# Side-chain requirements of a minibinder against an HPr kinase/phosphorylase C-terminal domain-containing protein

The site on this HPr kinase/phosphorylase C-terminal domain-containing protein poses a problem of mixed chemistry. Aspartates and glutamates lie among arginines and hydrophobic side chains, so a binder must cover nonpolar surface while accommodating charges of both signs. All structures and binding effects described here were predicted computationally, and none was measured.

Target sequence: MSESLFVLPAAGVTLAEVNRQHLLLVPEKELLFSATPPVAEAWAGFELGIASVRLDAAAVAGGGILSDLIRIGALEPLATTSGPARVGCSETVGLAGVHIGLAFEDEALREVLMPCFAHLSVAPRRADDHIVVQRDGDLIGMARRGEDIDWVAPHEAVPLLKIKMTEVLFDHTQHIMLHAALLERNGRGLLLLGDAGAGKSTLATALEEAGFALLSDDIVLLARTGEVAALPFPVTLKEGSWALLGHRRDEIEGAAEHRRPDALNVRYLGLTSDVGWKSVGWVLKLDRRQDGAASVEELTLSVTFAALLGAAWSGEEAMSPEVFEAMTGCLDGAEAGRLEYSDLPRALEAVSRFCTG

Starting minibinder sequence: MVEVELRYRDGRRRYRAYVRRLRPSRDGKSRRVIRFDEGNLFVTLFVDLEDDGDNEVDLSPRQLRRLRRRFGRDVERLRVRLDD

Computed backbone of the complex, before any changes:
Amino acid sequence: MSESLFVLPAAGVTLAEVNRQHLLLVPEKELLFSATPPVAEAWAGFELGIASVRLDAAAVAGGGILSDLIRIGALEPLATTSGPARVGCSETVGLAGVHIGLAFEDEALREVLMPCFAHLSVAPRRADDHIVVQRDGDLIGMARRGEDIDWVAPHEAVPLLKIKMTEVLFDHTQHIMLHAALLERNGRGLLLLGDAGAGKSTLATALEEAGFALLSDDIVLLARTGEVAALPFPVTLKEGSWALLGHRRDEIEGAAEHRRPDALNVRYLGLTSDVGWKSVGWVLKLDRRQDGAASVEELTLSVTFAALLGAAWSGEEAMSPEVFEAMTGCLDGAEAGRLEYSDLPRALEAVSRFCTG
Amino acid sequence: MVEVELRYRDGRRRYRAYVRRLRPSRDGKSRRVIRFDEGNLFVTLFVDLEDDGDNEVDLSPRQLRRLRRRFGRDVERLRVRLDD
């Protein structure tokens, strides 16, 4: 069985044109090369994105331009696939200032995966990291640069790609990542905090009926300024919530079903992509109950701060001055409460009453 | 869910985690996803494990760094016992 090499541009490698000649910098090796026009053209195809040209591994070992680029460290071999080389395609996606190069073995893979993430696509540019997507029979495989490939069934692929993109963001972002939902009303942010399984995505989506704009259901970024921004992945709805959200029923019923690595069945709903940095006006810690009236009990600053810290992806136990400043800035001017609720209509009323002014 | 163990320089702590196969096992081994149950789903690991027995997980530098950011700078190893 023949093997093909899938390659990616190495970190920091830069091509410059000076007086109609080309220089290629390979910073990890501290090397500088003169590049002939054919070498520069070959490199440029990779620099703007991943050209999914899979090379016969034996042919690359025999020499040539691509073999030379690998040898000098400008191209990094990422994955070997079975079968003949194919023309691939690529996308660049942007996530809060972090850019990810997505390389698809073929157009069919891009068409399976990108509909859920198309709103993240940006013009081709140098990426901070890369994810390679390839095929083996009925399986879809994904690998970040420097990682082993993970193979999944097609209905598991979208959740896996979301996980891989989130990991890239976590490794590269300068912001605090929060496991939270973010909504907006009258220019002020509403931050929903709660443990996994607390019903955060369902409540956040239901709040659209109370006049809130849903910006994110899962990941929120916190800047040093104290402002927050949504990470605009599609809304993730677990199977138990599909029947509860009548205002989105047609969209939910029409959405494909996916399976997350933790075996939960989910559907994805579209979000608006018009997100920016917001000041937080309200923080609610969710406390879903079996029954009872909905109410909001004010929280002390110390309890609110602990809840916010507990939502942070880093889970830093020792508070840095930078984290402290970001979190106190986030809470400054915000009203905070604990939302007890057992049903959505009463919760919507309680939240609307709390989030005034 | 299974119990997993983080080993520190001077100790250990146990956690509950989801440890599920991505693919059917081959020769008693499988690619697994590990997701810690800490009320927060931020640390997910994809690793190769033996289906039966004690696993000292072969963590990549990225994986170890993510564990350290979440659970402390002194985390050195992850162990998972499975009895599938």
């Amino acid at each position: 069985m023949s093997e093909s090499l899938f390659v990616l541009p190495a970190a920091g490698v830069t091509l410059a044109e000076v007086n109609r000649q080309h220089l290629l910098l390979v910073p990890e090796k501290e090397l500088l090369f003169s590049a002939t026009p054919p070498v520069a053209e070959a490199w440029a195809g990779f620099e703007l994105g991943i050209a999914s040209v899979r090379l016969d591994a034996a042919a690359v070992a025999g020499g040539g331009i691509l073999s030379d680029l690998i040898r000098i460290g400008a191209l990094e071999p990422l994955a070997t696939t079975s079968g003949p080389a194919r023309v691939g395609c690529s996308e660049t996606v942007g996530l809060a200032g972090v850019h990810i190069g997505l390389a698809f073995e073929d157009e069919a893979l891009r068409e399976v995966l990108m509909p859920c993430f198309a709103h993240l696509s940006v013009a081709p540019r140098r990426a901070d990291d890369h994810i390679v997507v390839q095929r083996d029979g009925d399986l879809i495989g994904m690998a970040r640069r420097g990682e082993d490939i993970d193979w999944v069934a097609p209905h598991e692929a979208v959740p896996l790609l979301k996980i891989k993109m989130t990991e890239v963001l976590f490794d590269h972002t300068q912001h605090i990542m929060l496991h939270a939902a973010l909504l907006e009303r009258n220019g002020r942010g509403l931050l929903l905090l709660g443990d996994a399984g607390a019903g955060k995505s369902t409540l956040a989506t239901a709040l659209e009926e109370a006049g809130f704009a849903l910006l994110s259901d899962d990941i929120v970024l916190l800047a040093r300024t104290g402002e927050v921004a949504a990470l605009p992945f599609p809304v993730t709805l677990k199977e138990g919530s599909w029947a509860l959200l009548g205002h989105r029923r047609d969209e939910i019923e029409g959405a494909a079903e996916h399976r997350r690595p933790d075996a939960l069945n989910v559907r994805y709903l579209g979000l608006t992509s018009d997100v920016g940095w917001k000041s937080v006006g309200w923080v609610l810690k969710l406390d879903r109950r079996q029954d009872g009236a909905a109410s909001v009990e004010e929280l002390t600053l110390s309890v609110t701060f602990a809840a916010l810290l507990g939502a942070a992806w880093s889970g830093e136990e020792a508070m840095s001055p930078e984290v402290f400043e970001a979190m106190t800035g986030c809470l400054d001017g915000a009203e905070a409460g604990r939302l007890e609720y057992s049903d959505l209509p009463r919760a919507l009323e309680a939240v609307s009453r709390f989030c005034t002014g | 869910m299974v119990e997993v163990e983080l080993r520190y320089r001077d100790g250990r702590r146990r956690y509950r985690a989801y440890v599920r196969r991505l693919r059917p096992s081959r020769d008693g081994k499988s690619r697994r996803v590990i997701r810690f149950d800490e009320g927060n789903l931020f640390v997910t690991l994809f690793v190769d494990l033996e289906d039966d027995g004690d696993n000292e997980v072969d963590l990549s530098p990225r994986q170890l760094r993510r564990l350290r950011r979440r659970f402390g700078r002194d985390v050195e190893r992850l162990r998972v016992r499975l009895d599938d």

Each mutant was built on the best design so far, the incumbent, and compared with it. Substitutions and residues numbered up to 84 belong to the binder; all higher numbers belong to the target.

## 1. R66W+R70N

In the binder's helix, R66 formed a salt bridge with target E167 and packed against F170, while R70 touched G315. Following R66W+R70N, the complex was predicted to show severely impaired binding. No reliable pose emerged. Losing the salt bridge may have contributed, but the two substitutions could not be separated.

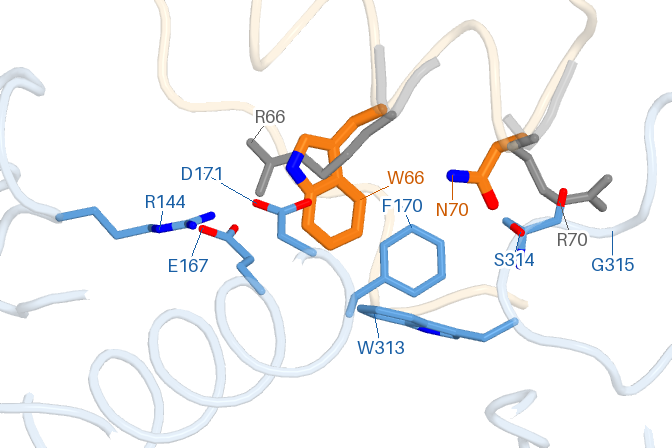
R66W+R70N near target E167, F170 and G315, with old side chains gray, new ones orange and target residues blue. The close-ups each come from a single predicted structure, whose polar contacts are dashed; only those that persist from model to model count as bonds in the text.

## 2. T44I

T44, on the binder's fourth strand, only grazed target E167. After T44I, the predicted affinity was higher. Isoleucine packed against I163, suggesting that exchanging a hydroxyl for more hydrocarbon suited this nonpolar patch. The mutant became the incumbent.

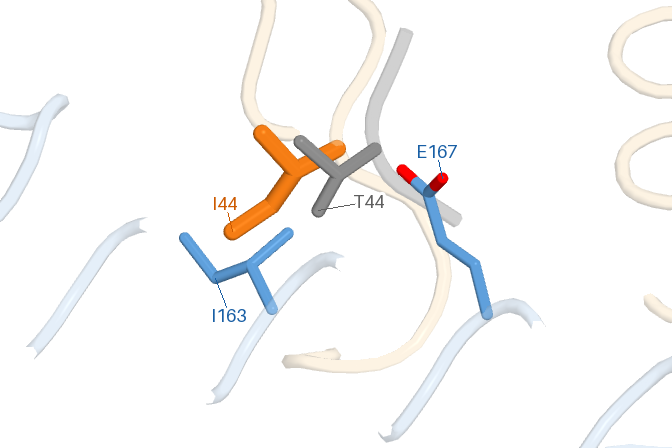
T44I beside target I163 and E167.

## 3. R66E

In the new incumbent, R66 still paired with target E167. The R66E form performed far worse against the target in the prediction, and could not be placed with confidence. The reversal probably turned attraction to E167 into repulsion.

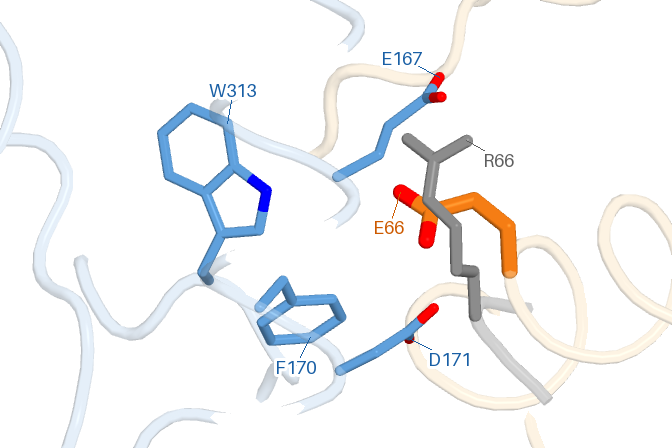
R66E beside target E167, F170 and D171.

## 4. R23K

Loop residue R23 lay against target W151. The R23K mutant's predicted affinity sank far below the incumbent's, and its pose was uncertain. Because the charge was conserved, the flat guanidinium group may have mattered for packing against the indole ring.

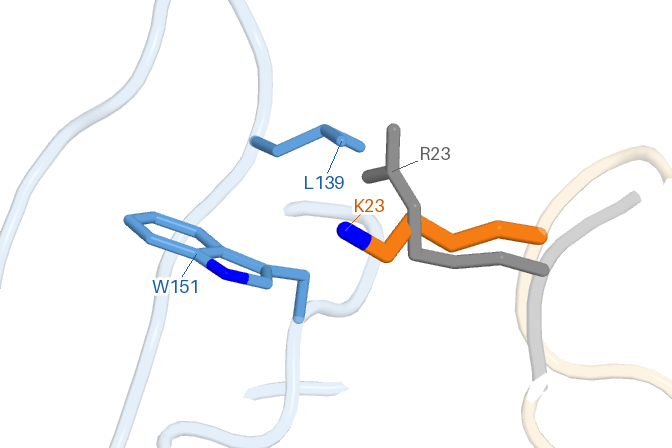
R23K beside target L139 and W151.

## 5. L22I

L22, in the same loop, packed against target D150 and V152. The computed verdict on L22I was strongly detrimental. Isoleucine made no stable contact, and binder Y18 and F46 lost interactions with D262 and I163, respectively. Branching nearer the backbone may have fitted this loop poorly.

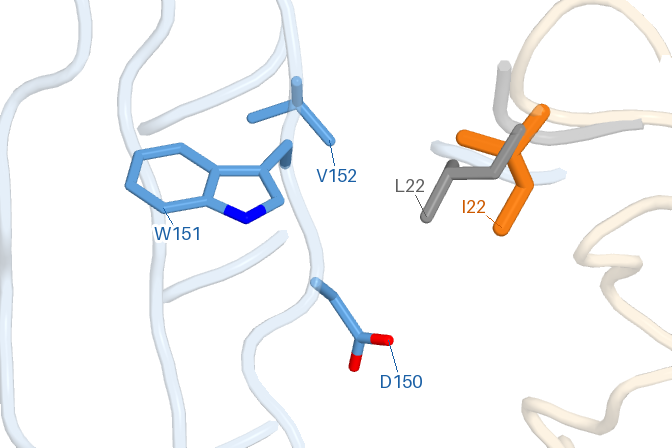
L22I beside target D150, W151 and V152.

## 6. R20D+R62E

R20, on the second strand, paired with target E156 and hydrogen-bonded to the P261 backbone; helical R62 paired with D129 and E147. Following R20D+R62E, modelled binding was greatly impaired, with no dependable pose. Both arginines had lain near target arginines, but any relief of that repulsion was apparently outweighed by setting acids against acids.

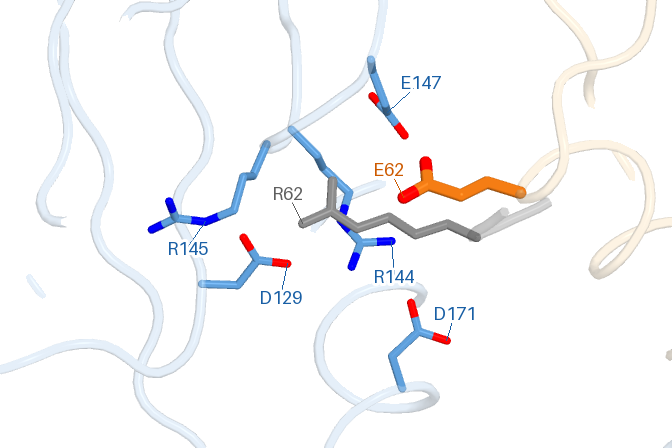
R62E beside target D129, R144 and E147.

## 7. F42A+R70V

Loop residue F42 packed against target T166, I219 and W313, whereas R70 merely brushed W313, S314 and G315. After F42A+R70V, the predicted affinity was much lower, and no convincing pose was found. Removing the well-packed ring was the likelier cause, although neither substitution was examined alone.

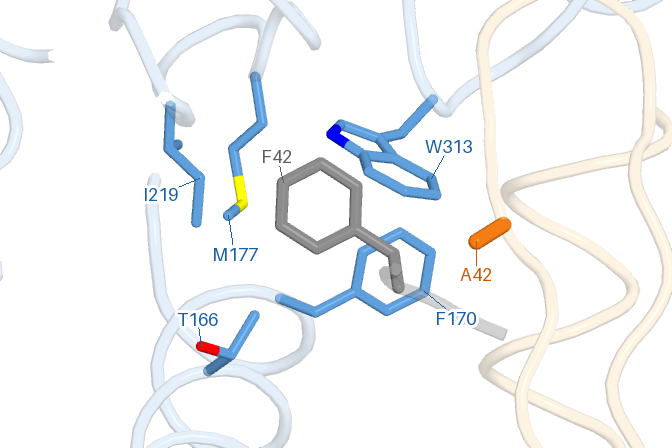
F42A, overlaid on the earlier design's pose, near target T166, I219 and W313.

## 8. R62K

Besides its two salt bridges, R62 donated a hydrogen bond to the backbone of target R145. The R62K form was predicted to perform worse than the incumbent. Lysine kept both salt bridges but lost the hydrogen bond, implying that arginine offered useful geometry as well as charge.

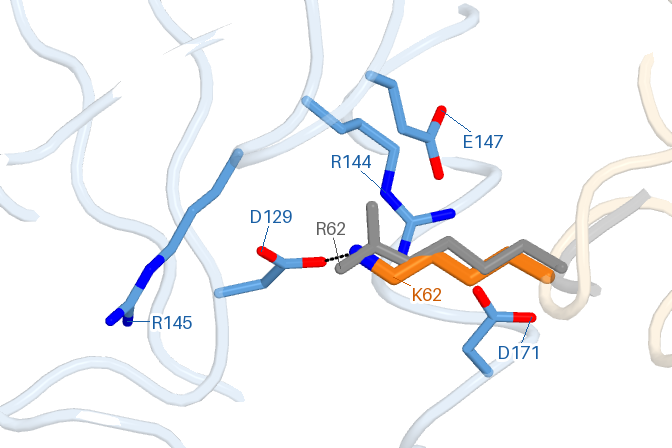
R62K beside target D129, R145 and E147.

## 9. L41D+D48N

Loop residue L41 scarcely reached target R260, and D48, on the fourth strand, lay near the like-charged D148. The L41D+D48N mutant's predicted affinity rose above the incumbent's. D41 formed a salt bridge with R260, and N48 hydrogen-bonded to D148. Either the added attraction or the relieved repulsion could have helped. Elsewhere, R66 gained a salt bridge with D171 and I44 lost its I163 contact. Both substitutions were carried forward.

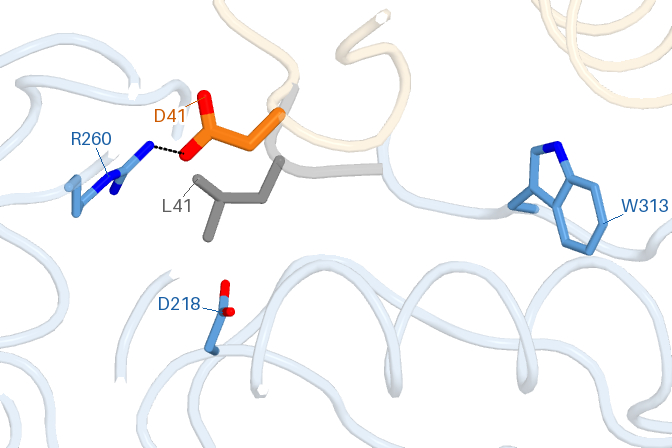
L41D near target D218, R260 and W313.

## 10. R62Y+R66H

R62 now paired with target D129 and D171, and R66 with E167 and D171. The computed verdict on R62Y+R66H was heavily detrimental. The pose shifted, with Y62 against E167 and F170 and H66 against W313. Aromatic packing apparently could not replace the salt bridges.

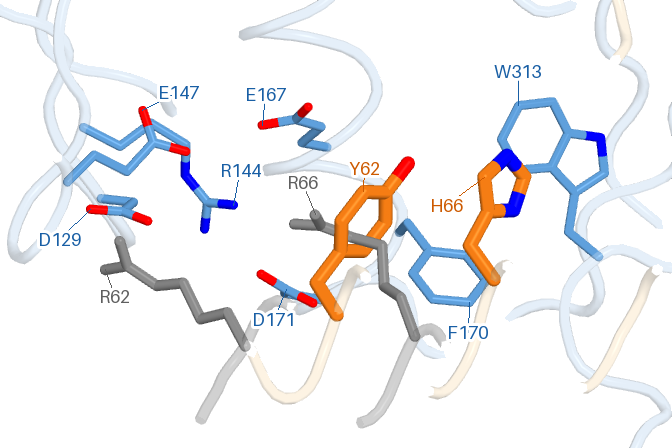
R62Y+R66H among target D129, E167, F170, D171 and W313.

## 11. R20K+R62W

Both arginines combined salt bridges with hydrogen bonds to the target backbone, R20 at P261 and R62 at R145. Following R20K+R62W, the complex showed much weaker predicted binding. K20 only skimmed P261 and A263, and W62 simply packed against D171. The loss of polar contacts at both positions probably explained the decline.

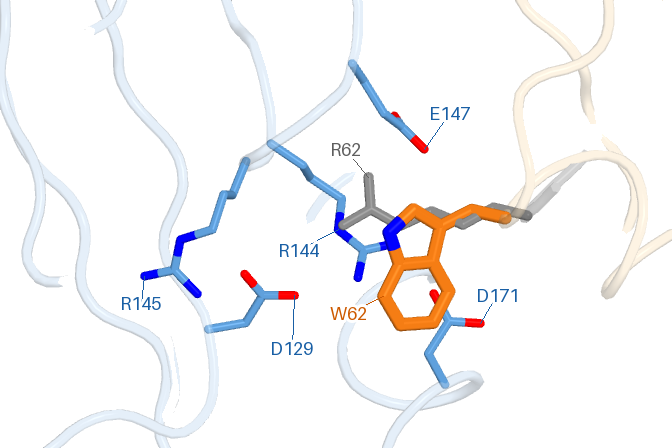
R62W near target D129, R145 and D171.

## 12. R65I+R69I

In the helix, R65 paired with target D171, and R69 packed against W313 and G315. After R65I+R69I, the expected affinity was lower. I65 had no lasting contact, and I69 retained only W313. The shorter, nonpolar side chains may have lacked the reach or polarity for this surface, and new contacts from binder R23 and R26 did not compensate.

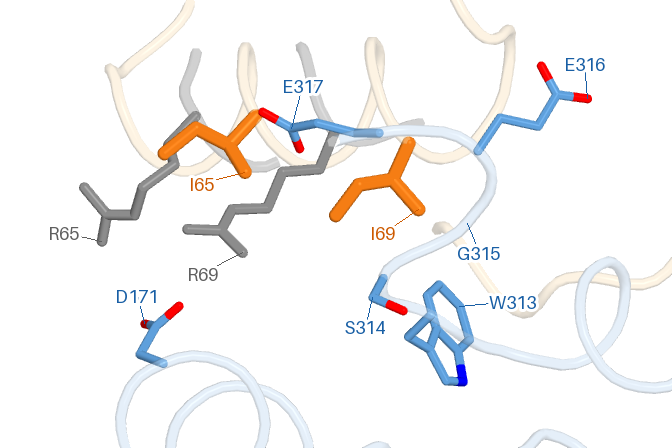
R65I+R69I near target D171, W313 and G315.

## 13. R31E+G39D

R31, on the third strand, bridged target D148 and D150, while loop residue G39 made a backbone hydrogen bond with A196. In the model, the R31E+G39D form performed far worse than the incumbent. D39 made a backbone hydrogen bond with H179 and packed against A196, but E31 faced the like-charged D150. That repulsion may have dominated, since nearby L22, F46 and N48 also lost contacts.

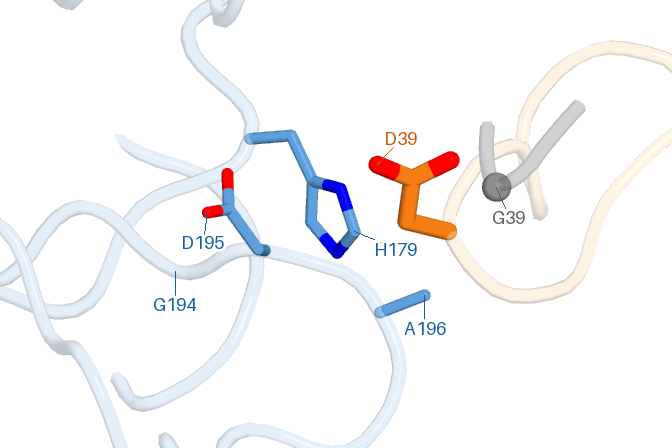
G39D near target H179, D195 and A196.

## 14. R31H+R73H

R31 engaged the same two aspartates, and loop residue R73 paired with target E317. The R31H+R73H mutant's predicted affinity fell well below the incumbent's, a large loss. H31 managed only a hydrogen bond to D150, and H73 found no steady partner. Histidine, shorter and mostly neutral, was presumably a poor match for these acids.

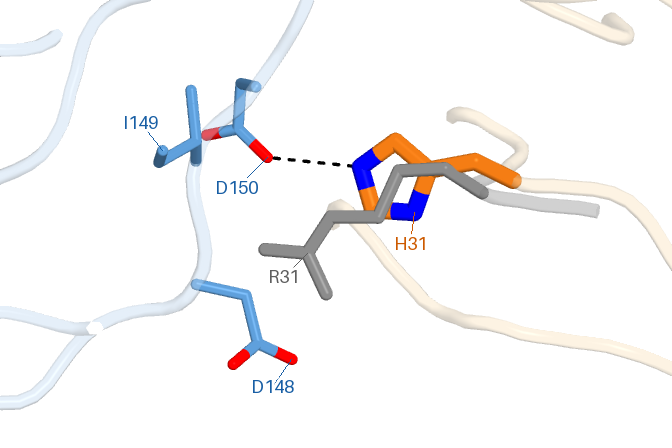
R31H beside target D148 and D150.

## 15. G39N

G39 was hydrogen-bonded to target A196, backbone to backbone. The computed verdict on G39N was inconsequential. N39 just touched D195, and the D41–R260 salt bridge disappeared, while R70 gained a hydrogen bond to the A312 backbone. These changes may have offset one another, and the incumbent was retained.

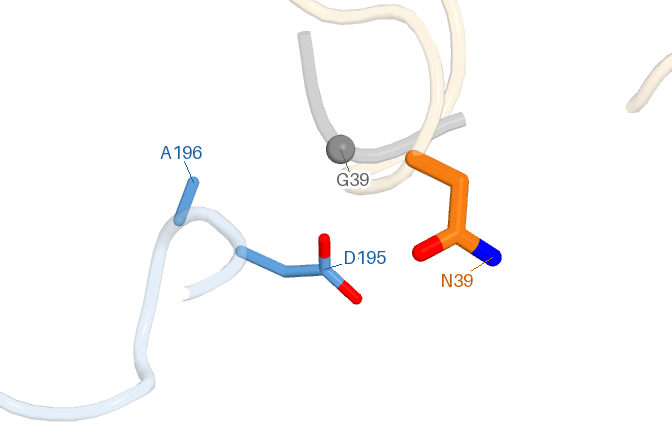
G39N beside target D195 and A196.

## 16. G39N+R65Q

In the incumbent, G39 bonded to target A196 and R65 paired with D171. Following G39N+R65Q, the complex showed improved predicted binding. N39 again grazed D195, and Q65 made no persistent contact. R66 and R69 gained packing against F170, whereas F42 lost packing and D41 lost its salt bridge. Since G39N alone was neutral, R65Q appeared responsible, at least alongside N39. Its own contacts offered no explanation, though the neighbouring arginines may have settled more favourably. Both substitutions were kept.

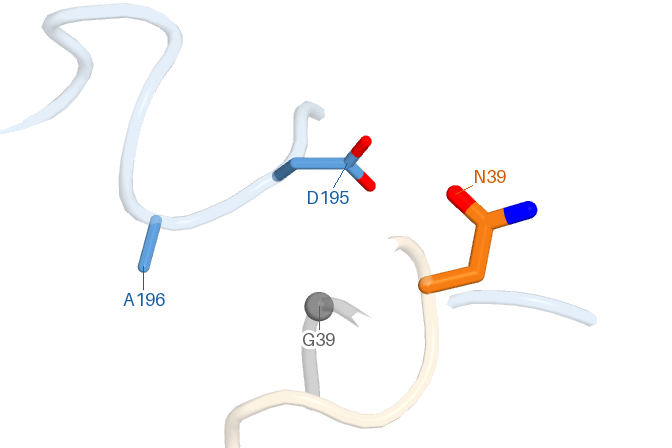
G39N shown with target D195 and A196.

## The resulting design and the preferences of the site

The best design overall carried G39N+L41D+T44I+D48N+R65Q. It was predicted to bind far better than the starting design, with a confidently modelled interface.

Final sequence: MVEVELRYRDGRRRYRAYVRRLRPSRDGKSRRVIRFDENNDFVILFVNLEDDGDNEVDLSPRQLQRLRRRFGRDVERLRVRLDD

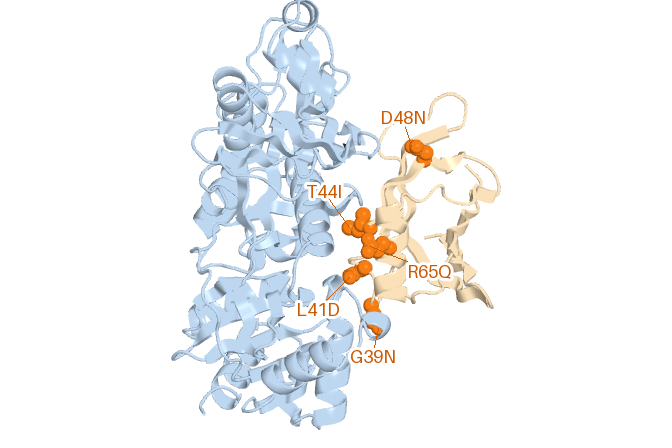
The final complex, with the target pale blue, the binder pale orange and side chains that differ from the start as orange spheres.

The predictions favoured arginines facing the target's acids: R62 at D129 and E147, R66 at E167 and, on evidence from double mutants only, R20 at E156 and R31 at D148 and D150. They also favoured R23 against W151 and L22 against D150. Aromatic packing came from F42, finally against H179 and W313, and from F46, never varied, against L160 and I163.

Around this core, the predictions preferred isoleucine at 44, aspartate at 41 together with a neutral amide at 48, and glutamine at 65 alongside N39. Some preferences outlasted the contacts first seen with them: I44 no longer packed against I163, and D41 ended up bonded to the A196 backbone instead of R260.

The predictions argued against acids opposite the target's acids, aromatic replacements for the core salt-bridging arginines, and probably truncation of F42. Even the conservative exchanges R23K, R62K and L22I weakened modelled binding, suggesting that this site selects for side-chain shape and hydrogen bonding as well as charge.